# Reviewing a nanobody against a PadR-domain protein

The target is a Terrabacteria protein containing the N-terminal domain of a PadR transcription regulator.

Target sequence: MRDNVSGGALTETSLLVLLSVYEELHGYGIKLFIEEKTKGRVVLGMGTLYGAIKNLSKKGWIAESSREDGKINYIITEEGKEQVNNEKIRLKRLQNLIDEIGGESNDKN

Starting nanobody: EVQLVESGGGLVQAGGSLRLSCVASGIIVEDSQIAWYRQPPGNERDWVATIVRRSVVYADSVKGRFTVSRDNAKNTLYLQMNSLEPEDTATYYCWDYDNEIWGQGTLVTVSS

Structure prediction before any mutation:
Amino acid sequence: MRDNVSGGALTETSLLVLLSVYEELHGYGIKLFIEEKTKGRVVLGMGTLYGAIKNLSKKGWIAESSREDGKINYIITEEGKEQVNNEKIRLKRLQNLIDEIGGESNDKN
Amino acid sequence: EVQLVESGGGLVQAGGSLRLSCVASGIIVEDSQIAWYRQPPGNERDWVATIVRRSVVYADSVKGRFTVSRDNAKNTLYLQMNSLEPEDTATYYCWDYDNEIWGQGTLVTVSS
């Protein structure tokens, strides 16, 4: 039995970086976006962040979109958006399974 | 040794079309993230488009007018420029992201 989806599961870091560049952002902007959207739960070190950016760029899921004052801006590609959607579906299936087995308040009807 | 060589620039009237080439050696274009940039006279280099894997992203100023493609057999990247405007006048460069290498550039002049 195989449960591998094209692209496989995304790490939380990869998913958050992809979400942060639906509009172009440079690295520090990506860090701040993630901190804001996760309400401080996720604070990436710059080394971890740029490692994720490099990995996602090699996969073709994000691309350099401009350079300004020595800063590189990044933007998600169509392939990257597909991977976000695949991850959304995967997470929804897991959420449904958790509800089915572990505790959806479904003791009626 | 990694090299990028642009060609195809020239003088064209507003509304016209031109296709630029970026011939690569020392890298495989199909496997690379490569961008087109342009430098208007007296100004900074501006991003135009990036190709990576099967995706291309474009600057807003060129969307719908410019198209990036590649010919893997010739290890060449193309920039097809349509509906050219005088504001498109610039030296056009290709850039390899991983090796941080620029080409020498090719000049495009769009006249009224």

The target's site spans strand residues Ile62 to Arg67, Ile72 and Ile75, loop residues Gly60 and Thr77, and helical patches around Lys58 and Glu79. Numbering is sequential along each chain, not by an antibody scheme. All structures and binding outcomes here are computed, not measured. Each mutant is made from the running best and compared with it.

## 1. R53Y and Y97H

The binder's Arg53, in CDR2, hydrogen-bonds to the target's Lys58 backbone and rests on Gly60. Its Tyr97, in CDR3, only grazes the site. The two substitutions sharply reduce predicted affinity. No reliable pose emerges, and their effects cannot be separated.

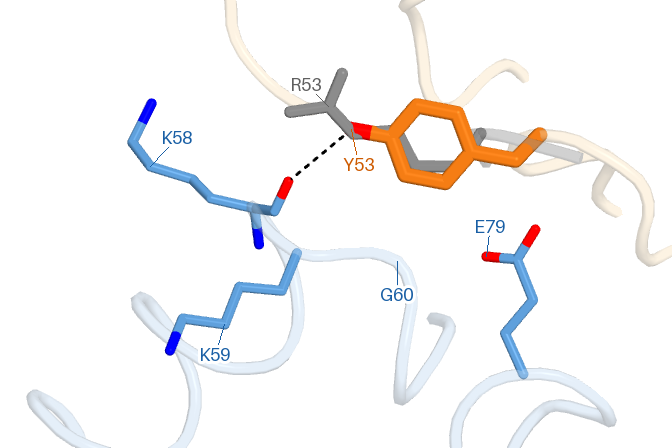
R53Y near target Lys58, Gly60 and Glu79, with the old side chain gray, the new one orange and target residues blue. Throughout, dashed lines are the polar contacts of just the one model drawn; some don't hold up in repeat predictions, and the text doesn't count them.

## 2. T50E and R54L

In CDR2, Thr50 packs against target Ala63 and hydrogen-bonds to the Glu64 backbone, while Arg54 forms a salt bridge with target Glu79. If you make both swaps, predicted binding drops steeply. The placement is uncertain, but burying an acid or losing the bridge could each be costly.

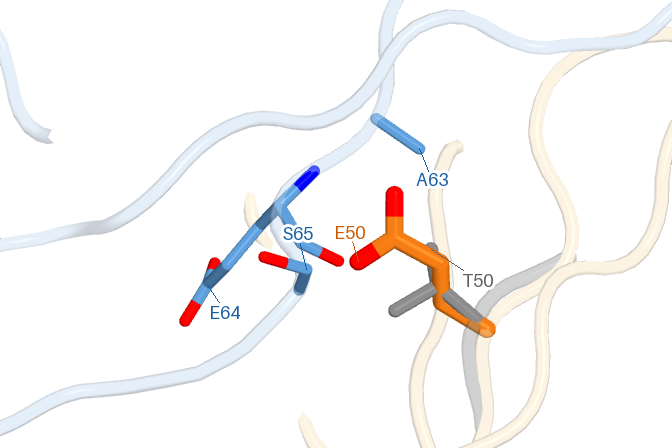
T50E overlaid on the earlier pose, by target Ala63 and Glu64.

## 3. E100D

Glu100, in CDR3, has no consistent target contact. Shortening it to aspartate is predicted to be unfavorable. The mutant lacks a dependable pose, and the contacts do not explain the loss.

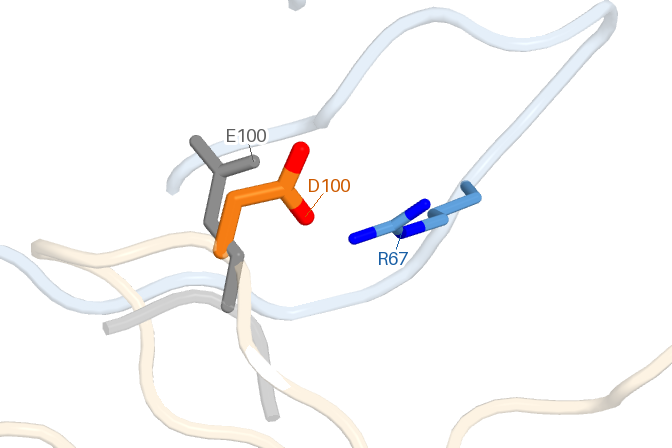
E100D near target Arg67.

## 4. T50S

This swap removes a methyl group from Thr50, which sits against target Ala63 and Glu64. Predicted binding is much weaker, with no settled pose. Serine keeps the hydroxyl, so the methyl probably supplies packing or orients the hydrogen bond.

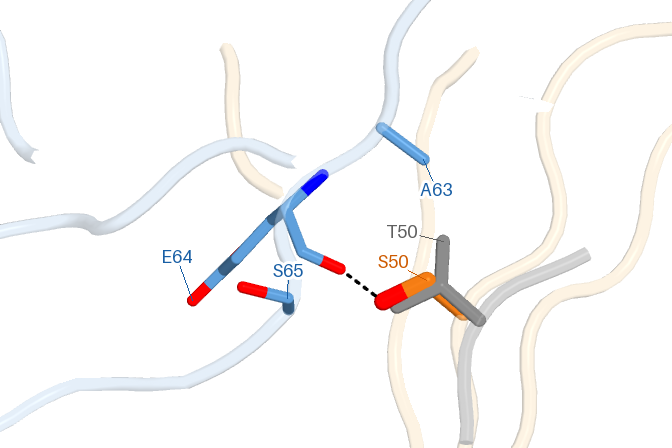
T50S beside target Ala63, Glu64 and Ser65.

## 5. V52L

Val52, in CDR2, lies against target Gly60. With leucine there, the binder is predicted to fall far short of the running best and is not reliably placed. Glycine lets a partner approach the backbone closely, so a longer side chain may not fit.

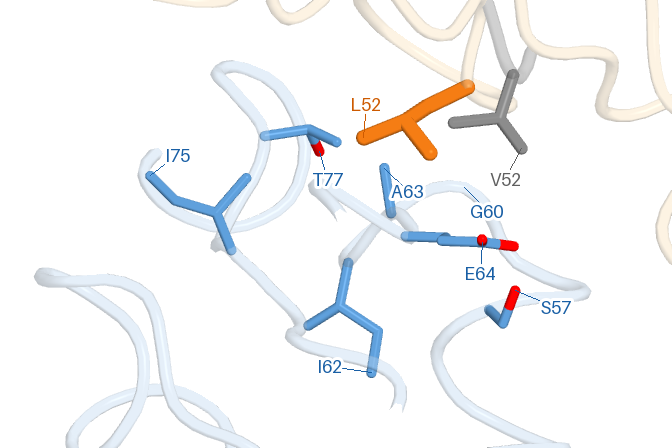
V52L overlaid on the earlier pose, by target Gly60 and Ile62.

## 6. S55L and Y97Q

Ser55, in CDR2, touches target Thr77 and hydrogen-bonds to Glu79, while the binder's Tyr97 makes only glancing contact. In this mutant, predicted recognition is far poorer, and the pose is unresolved. Leucine's side chain cannot hydrogen-bond, which may matter, though Y97Q could contribute.

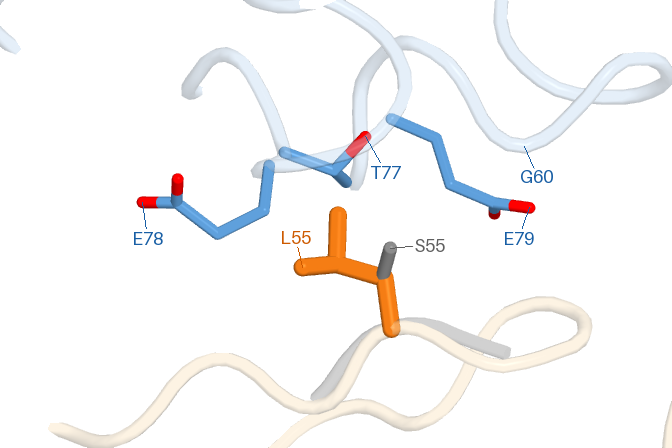
S55L overlaid on the earlier pose, by target Thr77 and Glu79.

## 7. W95L

Trp95, in CDR3, hydrogen-bonds to target Glu64 and packs against Arg67. The W95L substitution greatly enhances predicted affinity and becomes the running best.

Leu95 keeps the Arg67 packing but gives up the hydrogen bond. Elsewhere, the binder's Trp47 gains a bond to the target's Glu64 backbone, and its Glu100 gains a salt bridge with Arg67. Removing the bulky ring probably lets neighboring residues settle closer.

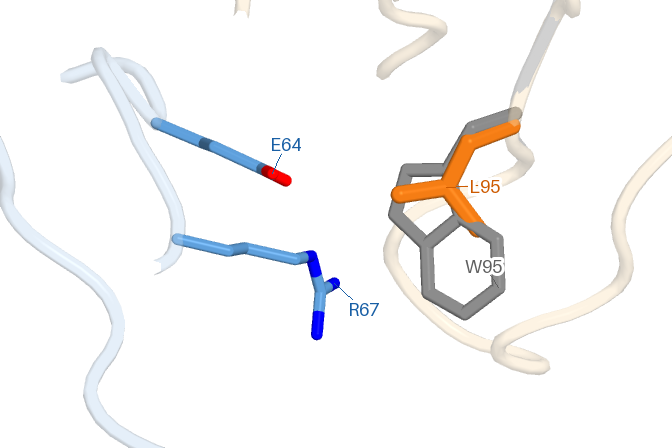
W95L beside target Glu64 and Arg67.

## 8. V57H and L95Y

The binder's Val57, in CDR2, rests on target Ile75 and Thr77, and its Leu95 on Arg67. Make both swaps and predicted binding goes down sharply, leaving no trustworthy pose. Either ring could crowd a spot that suits a smaller aliphatic group.

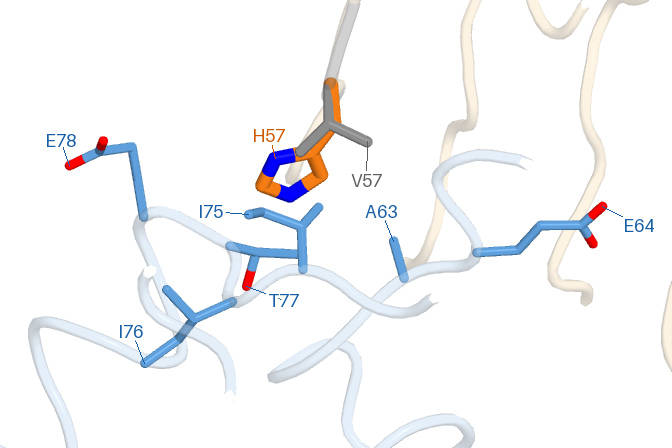
V57H overlaid on the earlier pose, by target Ile75 and Thr77.

## 9. T50P and Y97F

The binder's Thr50 bonds to the target's Glu64 backbone. Its Tyr97 now packs against target Glu64, Ile72 and Tyr74, hydrogen-bonding to the last. The pair is predicted to be highly unfavorable, and the binding mode is uncertain. Both swaps remove a hydroxyl, and proline may also distort the binder's strand.

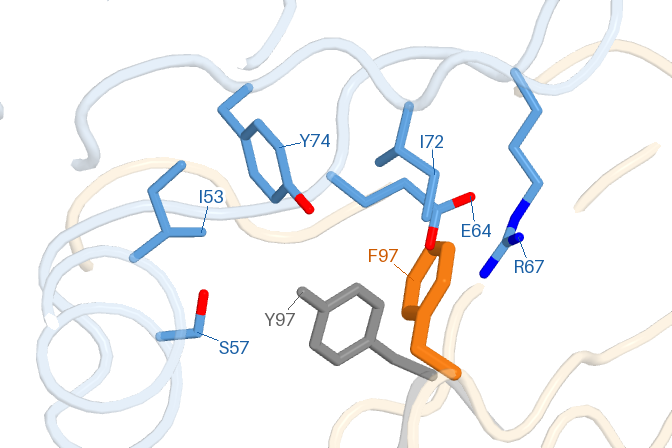
Y97F overlaid on the earlier pose, by target Glu64, Ile72 and Tyr74.

## 10. L95F and E100Y

The binder's Leu95 and Glu100 both engage target Arg67, by packing and a salt bridge respectively. Predicted binding after these swaps is far weaker, without a convincing pose. Two aromatic rings may overfill the space around the arginine.

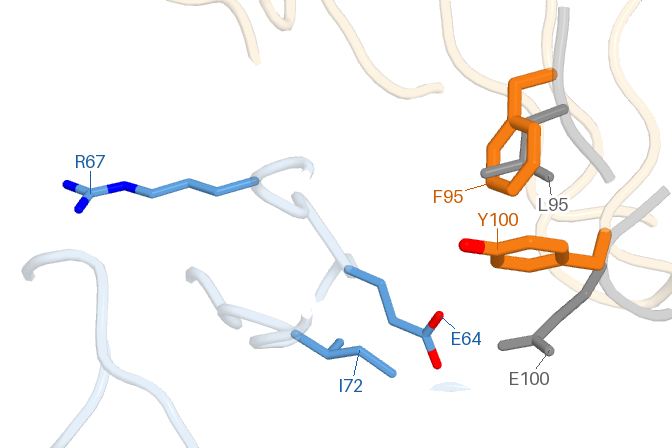
E100Y and L95F near target Glu64, Arg67 and Ile72.

## 11. Y97A and D98L

In CDR3, Tyr97 lies against target Glu64, Ile72 and Tyr74, and Asp98 forms a salt bridge with target Lys58. The mutant is predicted to outperform the running best, and both swaps carry forward.

Ala97 only brushes the target, while Leu98 packs against Lys58, plausibly along its hydrocarbon stem. The binder's Gln33, in CDR1, gains bonds to the target's Ser57 and Ile62 backbones, though its Val57 leaves Thr77. A closer fit may outweigh the lost contacts, but neither swap can be credited alone.

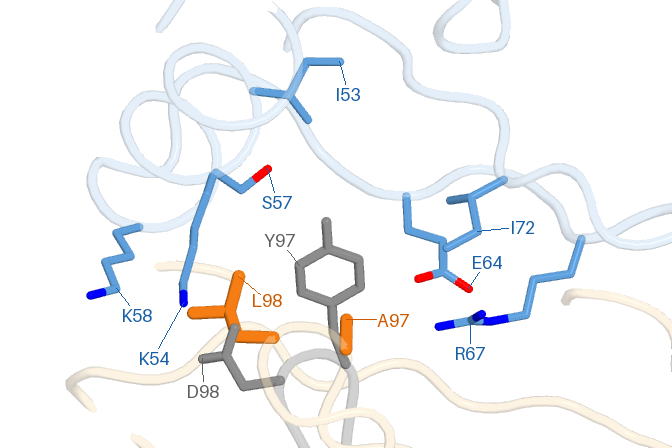
Y97A and D98L near target Ser57, Lys58, Glu64 and Ile72.

## 12. V52H

The binder's Val52 still sits on target Gly60. In the histidine mutant, predicted recognition is much poorer.

His52 keeps that packing and bonds to the target's Lys58 backbone. However, the binder's Arg53 loses its Lys58 and Gly60 contacts, and its Arg54 loses a backbone bond to Glu79. The ring appears to gain its bond by displacing its neighbors.

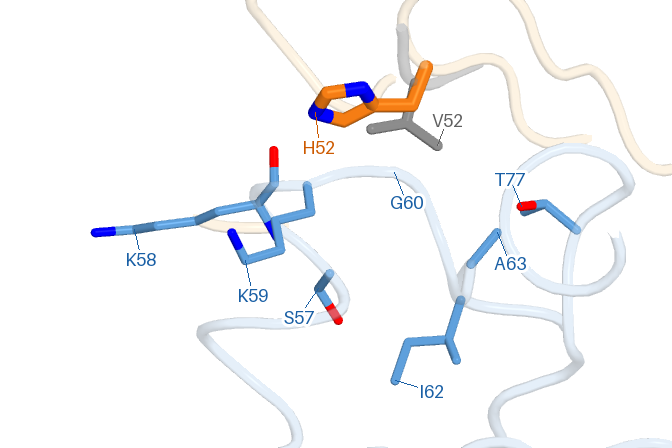
V52H beside target Lys58, Lys59 and Gly60.

## 13. S55K and A97Q

The binder's Ser55 touches target Thr77 and bonds to Glu79 through both side chain and backbone, while its Ala97 skims Glu64 and Arg67. These substitutions greatly reduce predicted affinity and yield no firm pose. Lysine may be too long despite the nearby acids, or glutamine may crowd CDR3.

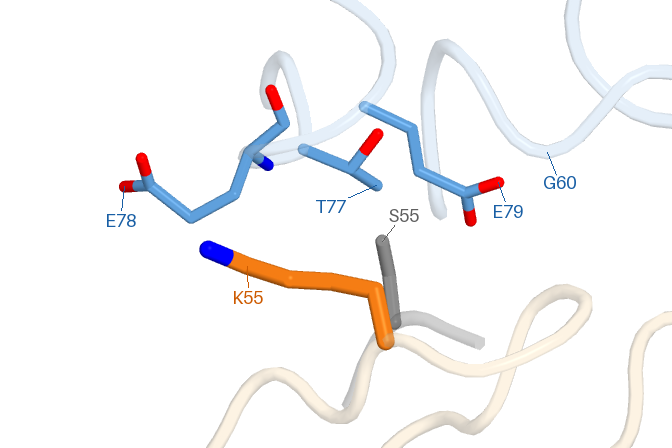
S55K overlaid on the earlier pose, by target Thr77, Glu78 and Glu79.

## 14. V52M and A97D

The binder's Val52 contacts target Gly60, and its Ala97 lies near Glu64. With both swaps, predicted binding falls a long way and the pose is unclear. Methionine again adds length at 52, and aspartate may be repelled by Glu64.

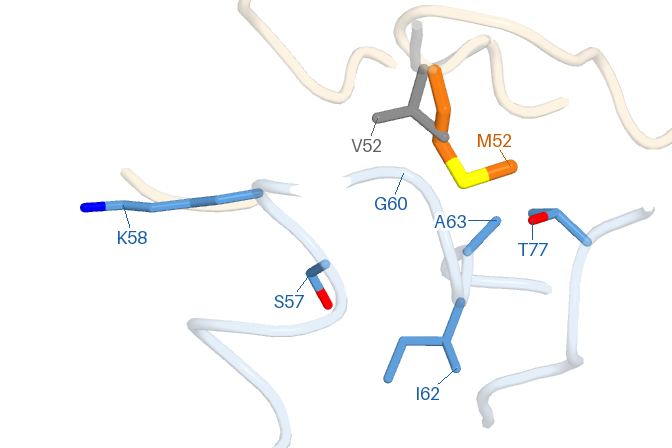
V52M overlaid on the earlier pose, by target Gly60 and Ile62.

## 15. S55A and E100V

The binder's Ser55 bonds to target Glu79, and its Glu100 pairs with Arg67. The predicted effect of these swaps is strongly unfavorable.

Ala55 retains only the Thr77 packing, Val100 scarcely reaches Arg67, and the binder's Arg54 loses some Glu79 contacts. A new backbone bond from its Ala97 to Arg67 apparently cannot offset weakening both ends of the interface.

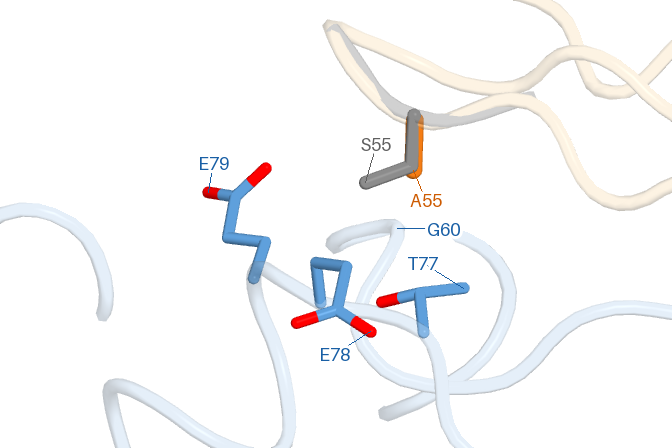
S55A beside target Thr77, Glu78 and Glu79.

## 16. L95D

The binder's Leu95 packs against target Arg67. Predicted binding after this swap is much weaker.

Asp95 forms a salt bridge with Arg67 but also sits close to the target's negative Glu64. The binder's Trp47, Arg53 and Arg54 each lose a hydrogen bond. Repulsion and the cost of shielding a charge from water probably outweigh the bridge.

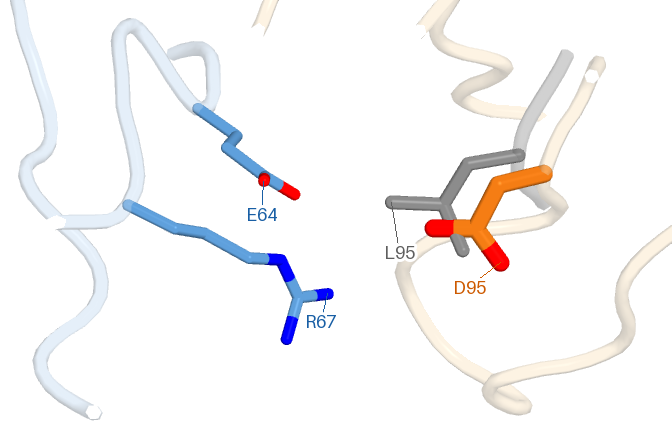
L95D beside target Glu64 and Arg67.

## 17. S55D and E100Q

The binder's Ser55 contacts target Thr77 and Glu79, and its Glu100 bridges to Arg67. The mutant is predicted to outperform the running best, and both swaps are kept.

Asp55 hydrogen-bonds to target Thr77 and the Glu78 and Glu79 backbones. It probably caps the start of that helix, offsetting the like charge on Glu79. Gln100 holds Arg67 by a hydrogen bond, and the binder's Arg53 shifts from the target's Lys58 backbone to Lys59 and packs against Glu79. Neither swap is tested alone.

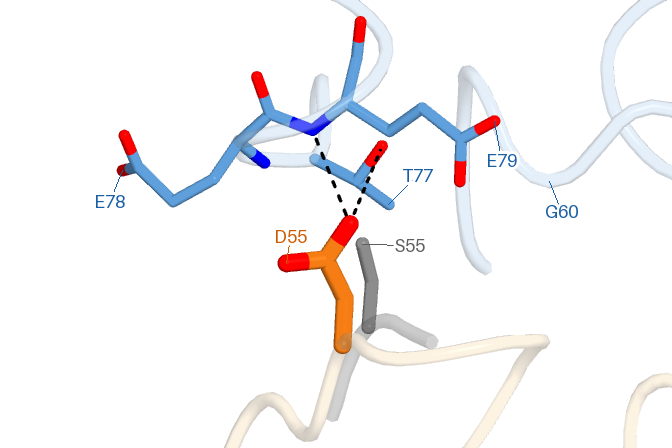
S55D beside target Thr77, Glu78 and Glu79.

## What this target wants

The overall best carries S55D, W95L, Y97A, D98L and E100Q. It is predicted to bind far better than the start, with a confidently modelled interface.

Final nanobody: EVQLVESGGGLVQAGGSLRLSCVASGIIVEDSQIAWYRQPPGNERDWVATIVRRDVVYADSVKGRFTVSRDNAKNTLYLQMNSLEPEDTATYYCLDALNQIWGQGTLVTVSS

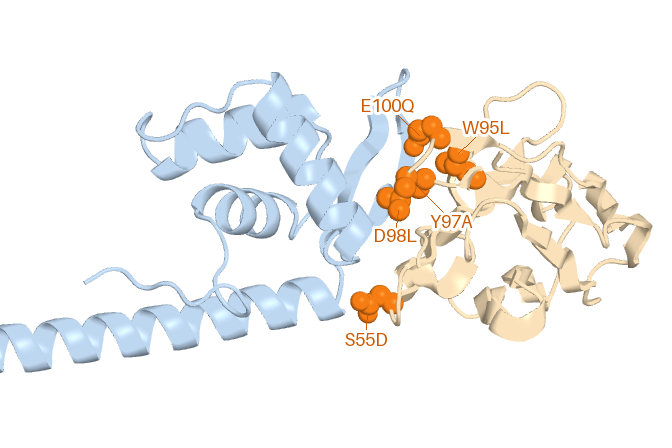
The final complex, with the target pale blue, the binder pale orange and side chains changed from the start as orange spheres.

The predictions favor a close fit along the target's Ile62 to Arg67 strand, held by the binder's Gln33, Tyr37, Trp47 and Thr50, largely through bonds to the target's backbone. In CDR2, they favor threonine at 50 and compact valine at 52, against target Gly60. With less direct evidence, they also favor valine at 57 against target Ile75, arginines at 53 and 54 for Glu79 and Glu82, and a short hydrogen-bonding residue at 55, ideally aspartate.

In CDR3, leucine at 95 is the clearest single gain. Paired swaps support alanine at 97, leucine at 98 against target Lys58, and a polar residue at 100 long enough to reach Arg67. The predictions argue against trimming Thr50, enlarging Val52, or placing an aromatic ring or an acid at 95.